Nanobody edits against a nuclear transport factor 2 family protein

The target is a nuclear transport factor 2 family protein from Actinomycetes: MSYADLIHRFIDAINDTDAVRRRATIEEILTPDCTYTDPEIAVEGHDALDRAFAALQQRIPPGFRFGLTAPVDAHHHQARFFWRFGDPEAGTPAATGSDVAVFADGRIRHLYAFFDAANS

The starting binder is a nanobody, numbered sequentially along its chain: QVQLQESGGGLVQPGGSLRLSCAASGFTFSDLALSWVRQAPGEGREWVSSIFLAINSAYYADSVKGRFTIARDNVKNTLYLLMDSLKSDDTAVYYCARLREPLSPEWDSWGQGTQVTVSS

Structure prediction before any mutation:
């Protein structure tokens, strides 16, 4: 599975409302010692990440999704990707941002997320 | 430590109005998307409304559209839900929540909630 494929599946997992399928994807694509860090939170491991994704789904409008906005840019054992979040039918996303991923043993080990600033 | 505190609930007759408030400490609303979520006895949580601060846009569940209004006051760091034309189906505990704020072991992304009861 390529690094780009791992990132595409990561996006699928964060969008997945099926808890069993989401957890299975997390365990397959992320190392057991994985970390996720953004401006607000830092979590470690499959359990914490799965709980974070589940909690997000309870707080957003149904059908809001993350989507990649450009091809994944990967080299060596890292990748950068850009995303939008919102109603996929809307012209303007509710949020945008980017992540850097670090890979180990054919899986994602670390994710560092940055949210784009916006005027209200 | 981040704390969310809901208030403004109560007992109201059908057709009545209430204004719920959510006060936050430990962060500012200017960089966050915020949601109202409700839970009736014996039921799962139901998303009610969100405000996405980056795009200054409000979203509503179909069940409350046209009756509820979400708003914020950045000076007071407070989120509001103005509820008009209340129905018995609106009876629930109402929670405010940070969008993208996952549940952490040391943090509660929900307040204690405020009870709204619509009964004649």
């Amino acid at each position: 599975m390529s690094y780009a494929d791992l990132i595409h599946r990561f996006i699928d997992a964060i969008n997945d409302t099926d808890a069993v399928r989401r957890r299975a994807t997390i365990e397959e694509i992320l190392t057991p010692d994985c970390t996720y860090t953004d401006p607000e939170i830092a979590v470690e491991g499959h359990d914490a990440l799965d709980r974070a994704f589940a909690a997000l789904q309870q707080r957003i409008p149904p059908g809001f999704r993350f989507g990649l906005t450009a091809p994944v840019d990967a080299h060596h054992h890292q990748a950068r990707f850009f995303w939008r979040f919102g109603d996929p039918e809307a012209g303007t996303p509710a949020a945008t941002g980017s992540d850097v991923a670090v890979f180990a043993d054919g899986r994602i080990r670390h994710l560092y997320a940055f949210f784009d600033a916006a005027n209200s | 430590q981040v704390q969310l505190q809901e208030s403004g609930g109560g007992l109201v007759q059908p057709g009545g109005s209430l204004r719920l408030s959510c006060a936050a400490s430990g962060f500012t609303f200017s960089d966050l998307a915020l949601s109202w979520v409700r839970q009736a006895p014996g039921e799962g949580r139901e998303w009610v409304s969100s405000i996405f601060l980056a795009i200054n846009s409000a979203y509503y569940a179909d069940s409350v559209k046209g009756r509820f209004t979400i708003a914020r006051d950045n000076v007071k760091n407070t989120l509001y839900l103005l509820m008009d034309s209340l129905k018995s189906d609106d009876t629930a505990v109402y929670y405010c929540a940070r969008l993208r704020e996952p549940l952490s072991p040391e943090w509660d992304s929900w307040g204690q909630g405020t009870q709204v009861t619509v009964s004649s």

Every structure and binding outcome here is computed, and none is measured.

1. Does N56T, in the binder's CDR2, favour binding or disfavour it? Prediction: Neither, it seems. Threonine replaces the amide of Asn56 with a branched side chain bearing a hydroxyl, so the position stays small and polar. Neither version is placed reliably on the target, leaving no contacts to compare. The starting design remains the current lead.

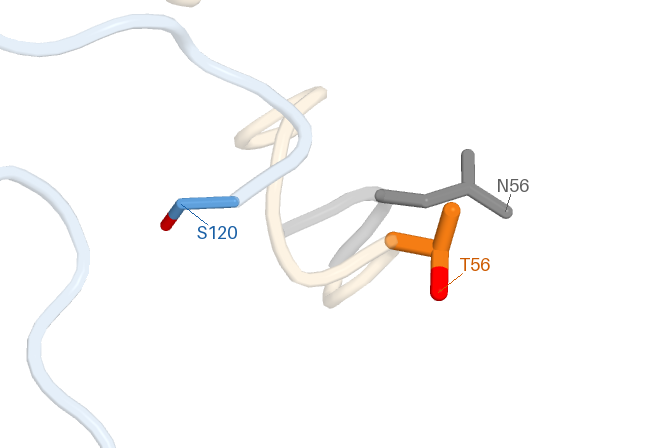
N56T beside target Ser120, with the old side chain in gray, the new one in orange and the target in blue. Each close-up shows one of several predicted models, with close polar atoms joined by dashes; the discussion ignores those that don't recur across predictions.

2. Should S50Q, in CDR2, take priority when choosing which binders to make? Prediction: No, modelled binding falls. Glutamine is longer than the binder's Ser50 and may need more room than is available, but without a dependable pose for either design, that is only a guess. Ser50 stays.

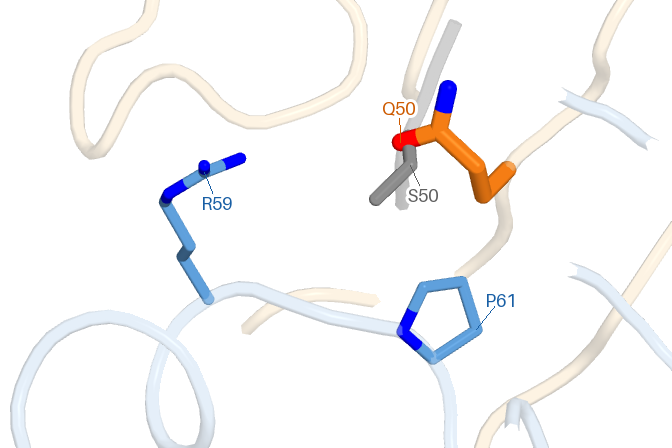
S50Q with target Arg59 and Pro61.

3. Should the CDR2 edit A54V go into the affinity-maturation round? Prediction: It is optional, as computed binding seems unaffected. Valine adds a little hydrophobic bulk in place of the binder's Ala54, and the binding mode is uncertain both before and after. The edit is not carried forward.

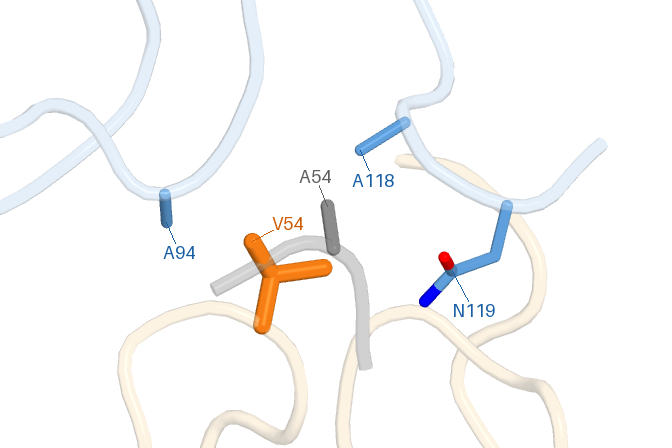
A54V with target Ala94, Ala118 and Asn119.

4. Is Y59D, in CDR2, expected to increase affinity for the target? Prediction: No, a decrease is expected. The binder trades the broad aromatic ring of Tyr59 for a short, negatively charged side chain that is costly to bury. Lost packing surface is a plausible cause, although neither design docks convincingly enough to show it. Tyr59 is kept.

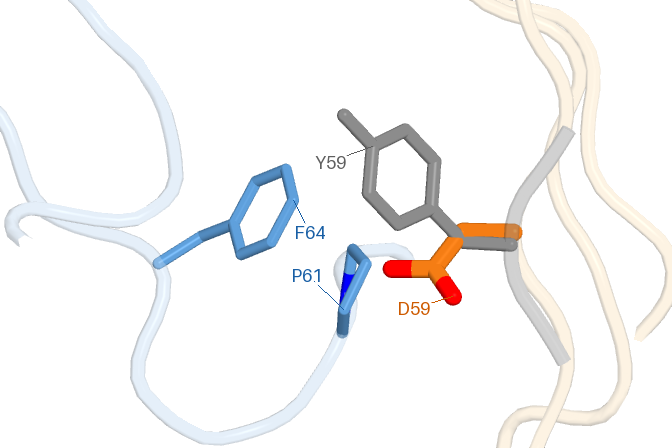
Y59D with target Pro61 and Phe64.

5. Does L103N, in CDR3, improve or worsen binding? Prediction: It is expected to worsen it. Asparagine is not far in size from the binder's Leu103 but is polar, which suggests that hydrophobic character matters here. There is no trustworthy pose to confirm this, and the current lead is unchanged.

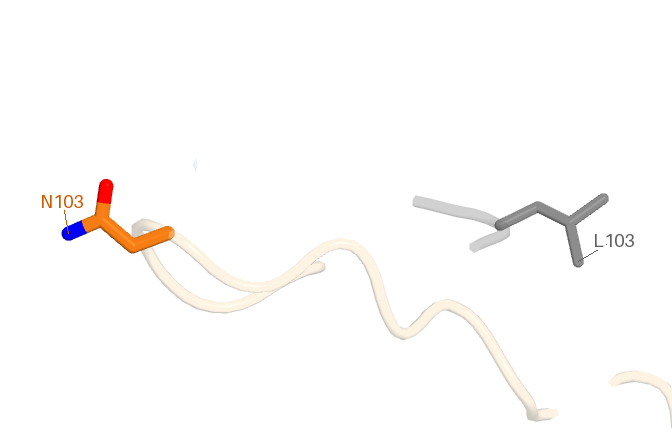
L103N, with the old binder laid onto the new pose and no target residue near enough to draw.

6. Would dropping the CDR1 edit L32F from the panel mean missing a better binder? Prediction: No, drop it, since predicted binding declines. Phenylalanine is hydrophobic like the binder's Leu32, but larger and flatter. Shape may be the problem, though neither design settles into a clear position on the target. Leu32 stays.

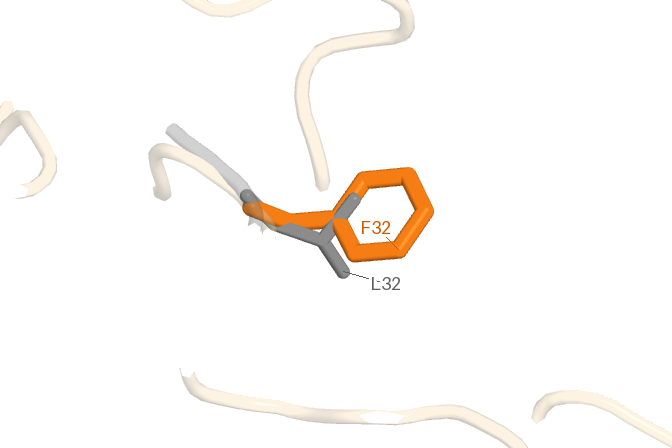
L32F, with the old binder overlaid on the new pose and no target residue within drawing range.

7. Does N56L, in CDR2, favour binding or disfavour it? Prediction: It disfavours modelled binding. Both poses are unreliable, so contacts offer no explanation. Since threonine is tolerated in place of the binder's Asn56 and leucine is not, this position may prefer a small polar side chain. The starting design is still the current lead.

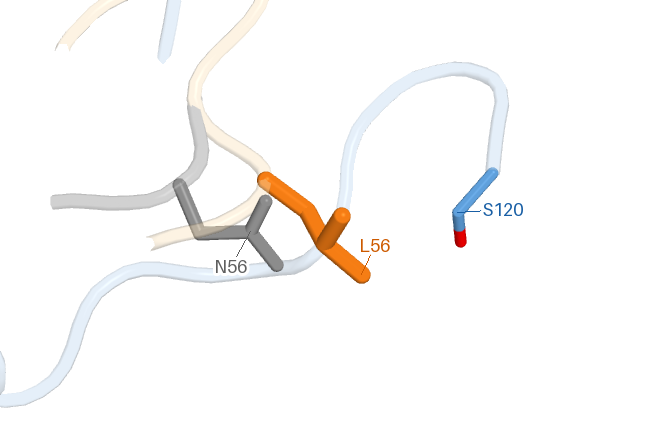
N56L with target Ser120, the old binder laid onto the new pose.

8. Should E101G, in CDR3, take priority when choosing which binders to make? Prediction: Yes, computed binding rises. With Glu101 the binder has no dependable placement, whereas the variant adopts a defined pose in which Gly101 just grazes target Phe115, a strand residue. So light a contact is unlikely to explain the gain. More plausibly, the edit removes a charged side chain from beside an aromatic surface, or glycine lets the loop bend into a shape that fits. E101G is carried forward in the current lead.

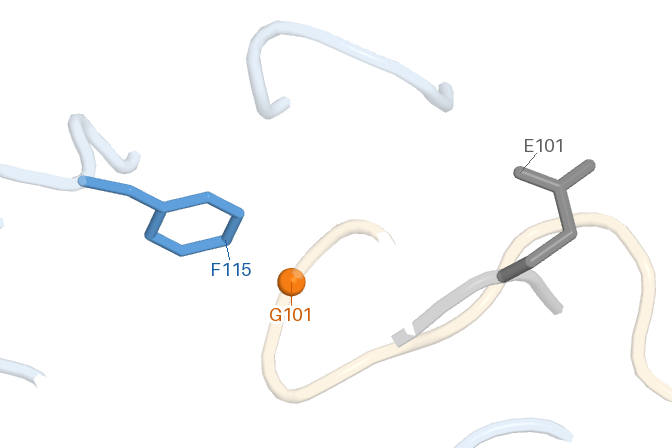
E101G with target Phe115, the old binder superimposed on the new pose.

9. Should Y59M, in CDR2, go into the affinity-maturation round? Prediction: No, it seems to undermine modelled binding. In the current lead, binder Tyr59 rests against Pro61 and Phe64 in a target loop. With methionine, the binder can no longer be placed with confidence. A flat ring suits proline and phenylalanine surfaces, and because both aspartate and the hydrophobic methionine fare worse, the ring itself probably matters. Tyr59 stays.

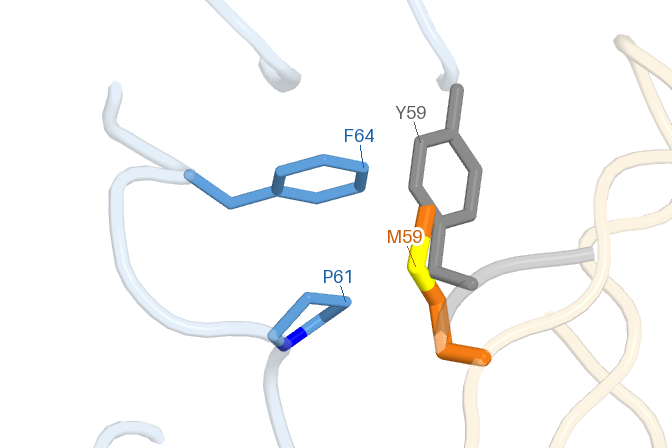
Y59M with target Pro61 and Phe64.

10. Is L99V, in CDR3, expected to increase affinity? Prediction: No, essentially no change is expected. Binder Leu99 lies against Leu56 in a target helix, while the shorter valine meets target Arg59 and Ile60 instead. One patch of aliphatic packing appears to substitute for another at little cost or benefit. The current lead keeps Leu99.

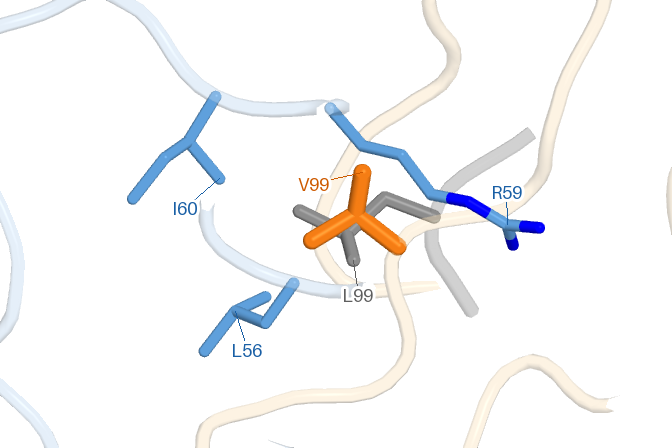
L99V with target Leu56, Arg59 and Ile60.

11. Does F52Y, in CDR2, improve or worsen binding? Prediction: It is expected to improve it. Binder Phe52 contacts target Pro61, Phe64, Phe85 and Ala94, and tyrosine keeps all of these except Phe85. Meanwhile, binder Pro102 takes up packing against target Phe85 and gains a backbone hydrogen bond with target Arg59, which binder Leu99 now also touches. The new hydroxyl has no evident hydrogen-bond partner on the target, so the benefit may come from a shift that seats CDR3 better. The current lead becomes E101G/F52Y.

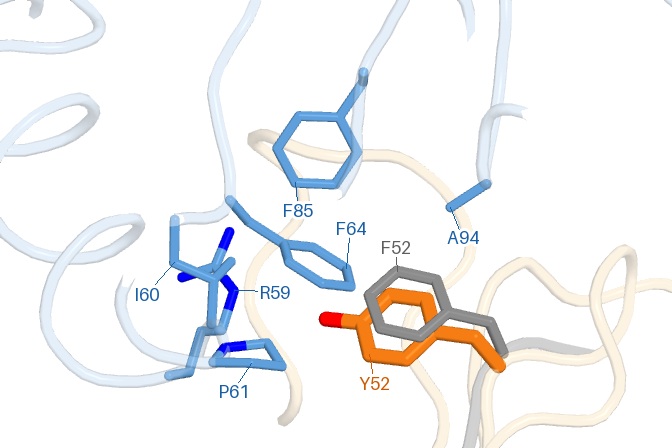
F52Y with target Arg59, Ile60, Pro61, Phe64, Phe85 and Ala94.

12. Would dropping the CDR1 edit T28S from the panel mean missing a better binder? Prediction: No, it is predicted to bind about the same. Neither threonine nor serine at binder position 28 makes lasting contact with the target, so losing a methyl group while keeping the hydroxyl probably changes little. Thr28 is retained.

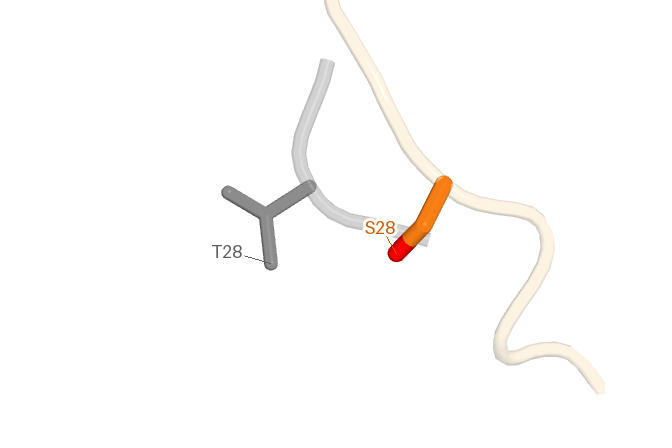
T28S, with the old binder laid onto the new pose and no target residue close enough to show.

13. Does Y59M favour binding or disfavour it now that the binder carries Tyr52? Prediction: It strongly disfavours computed binding. Binder Tyr59 still sits against target Pro61 and Phe64 in the current lead, and methionine again leaves the pose uncertain. The change at position 52 apparently does nothing to relieve the need for a ring at 59. The edit is set aside.

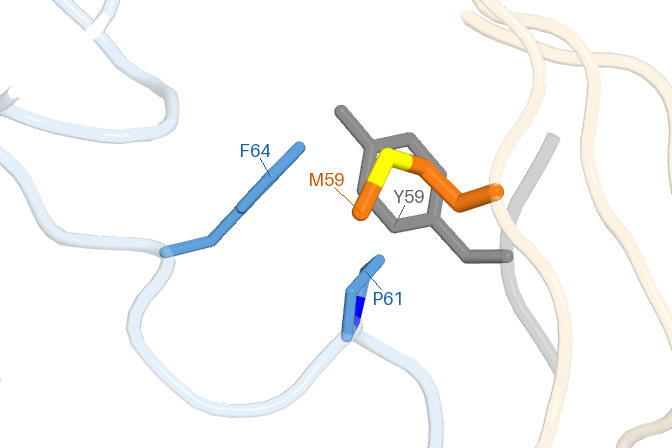
Y59M beside target Pro61 and Phe64.

14. Should I55Y, in CDR2, take priority when choosing which binders to make? Prediction: No, modelled binding falls sharply. Binder Ile55 fits against target Thr92 and Ala94, where a loop runs into a strand. Tyrosine keeps Thr92 but exchanges Ala94 for target Pro93. Elsewhere, binder Tyr52 picks up target Phe85 and binder Tyr59 picks up target Ala94, while binder Pro102 loses its contact with Phe85. The bulky ring may reposition CDR2 at the expense of CDR3 packing. Ile55 stays.

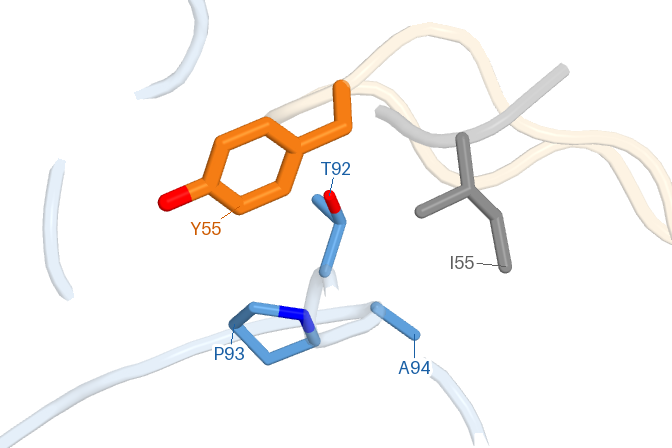
I55Y with target Thr92, Pro93 and Ala94.

15. Should I55L go into the affinity-maturation round? Prediction: No, it seems to undermine predicted binding severely. Where binder Ile55 nestles against target Thr92 and Ala94, the leucine variant has no reliable pose at all. The two side chains match in size and are both hydrophobic, but isoleucine branches closer to the backbone. Together with the tyrosine result, this suggests that the site depends on isoleucine's particular shape. The current lead is unchanged.

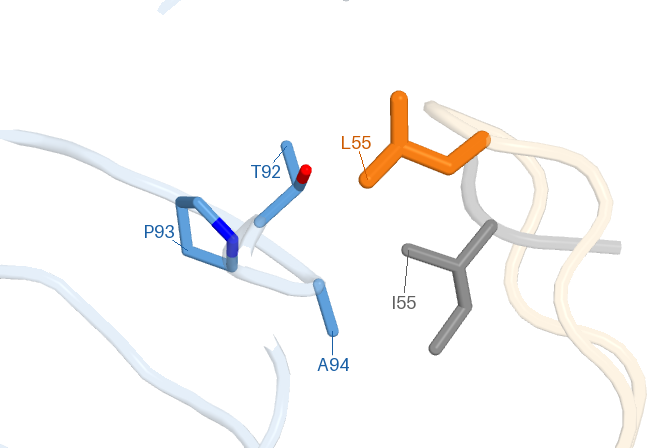
I55L with target Thr92, Pro93 and Ala94.

16. Is F29S, in CDR1, expected to increase affinity? Prediction: Yes, an increase is expected. Neither binder Phe29 nor the serine replacing it touches the target consistently, so contacts do not explain the result. Swapping a large aromatic group for a small polar one might let CDR1 settle differently, but that is conjecture. The current lead becomes E101G/F52Y/F29S.

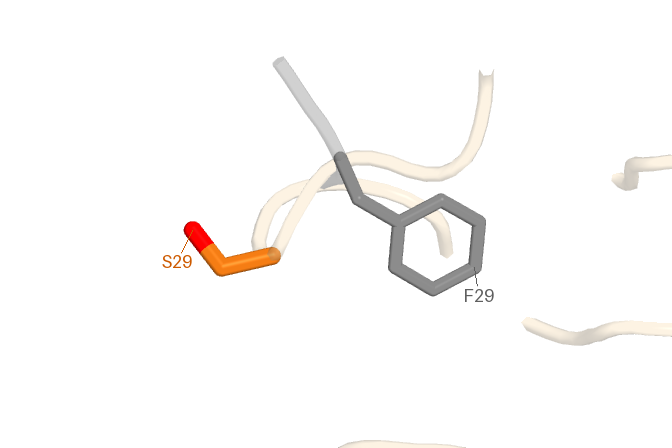
F29S, with the old binder overlaid on the new pose and no target residue near enough to draw.

17. Does L99W, in CDR3, improve or worsen binding? Prediction: It is expected to worsen it greatly. Binder Leu99 leans on target Arg59, and tryptophan extends that contact to target Leu56 and Ile60. However, binder Leu32 loses its packing against target Phe85, and binder Leu103 loses its backbone hydrogen bond with target Arg59. Given that the smaller valine is tolerated in an earlier lead, the large indole probably wedges neighbouring parts of the interface apart. Leu99 stays.

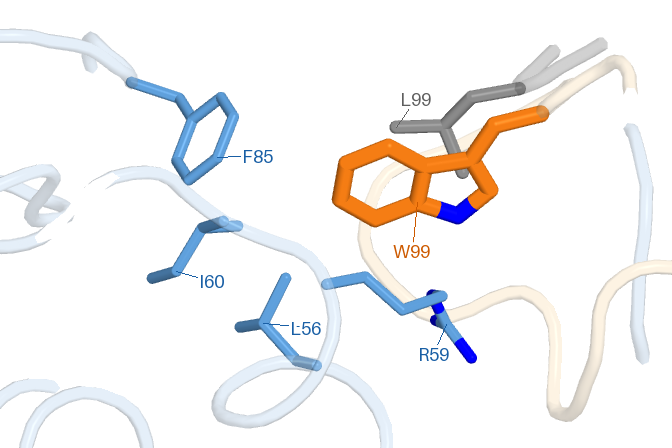
L99W with target Leu56, Arg59, Ile60 and Phe85.

The best design overall carries F29S/F52Y/E101G: QVQLQESGGGLVQPGGSLRLSCAASGFTSSDLALSWVRQAPGEGREWVSSIYLAINSAYYADSVKGRFTIARDNVKNTLYLLMDSLKSDDTAVYYCARLRGPLSPEWDSWGQGTQVTVSS

It is predicted to bind far better than the starting nanobody, and its interface is modelled with moderate confidence.

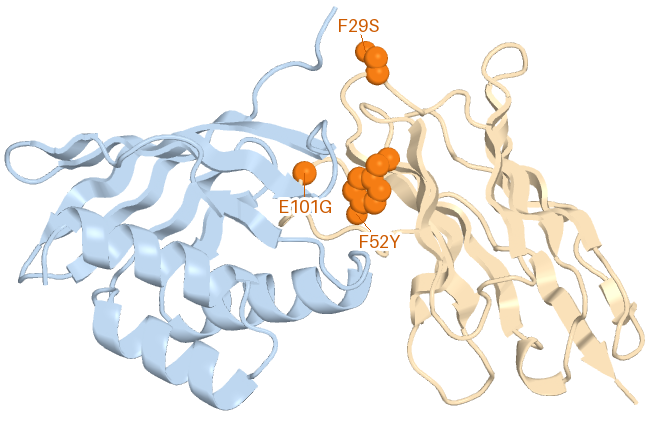
The whole final complex, with the target in pale blue, the binder in pale orange and the side chains that differ from the start as orange spheres.

Against this target, the predictions favour a largely hydrophobic interface built on CDR2 and CDR3. In the binder's CDR2, they favour tyrosines at 52 and 59 against target Pro61 and Phe64, and isoleucine at 55 against target Thr92 and Ala94. Alongside these, binder Leu32 in CDR1 covers target Phe85 and Ala94, and the binder's framework Trp47 meets target Arg59 and Pro61.

In the binder's CDR3, the predictions favour a modest aliphatic side chain at 99 and glycine over glutamate at 101. Binder Pro102 sits among target Phe66, Phe85 and Phe115, while binder Leu103 reaches a hydrophobic group formed by target Ile14, Tyr36, Phe53 and Leu56. Target Arg59 appears to be the polar anchor, forming backbone hydrogen bonds with binder Pro102, Leu103 and Ser104 and lying against binder Leu99 and Trp107. Binder Arg100 adds a salt bridge to target Glu40, and binder Pro105 touches target Ile41. No variant changes binder residues 47, 100, 102, 104, 105 or 107, so their roles rest on the modelled structure alone.

The predictions disfavour removing the binder's ring at 59, reshaping Ile55 even conservatively, adding bulky aromatics at 32 or 99, and placing glutamine at 50, leucine at 56 or asparagine at 103. Away from the contacts, they favour serine over phenylalanine at 29, for reasons that remain unclear. Overall, they favour side chains that leave CDR3 seated against target Arg59 and Phe85 over larger ones that gain local contacts while disturbing that fit.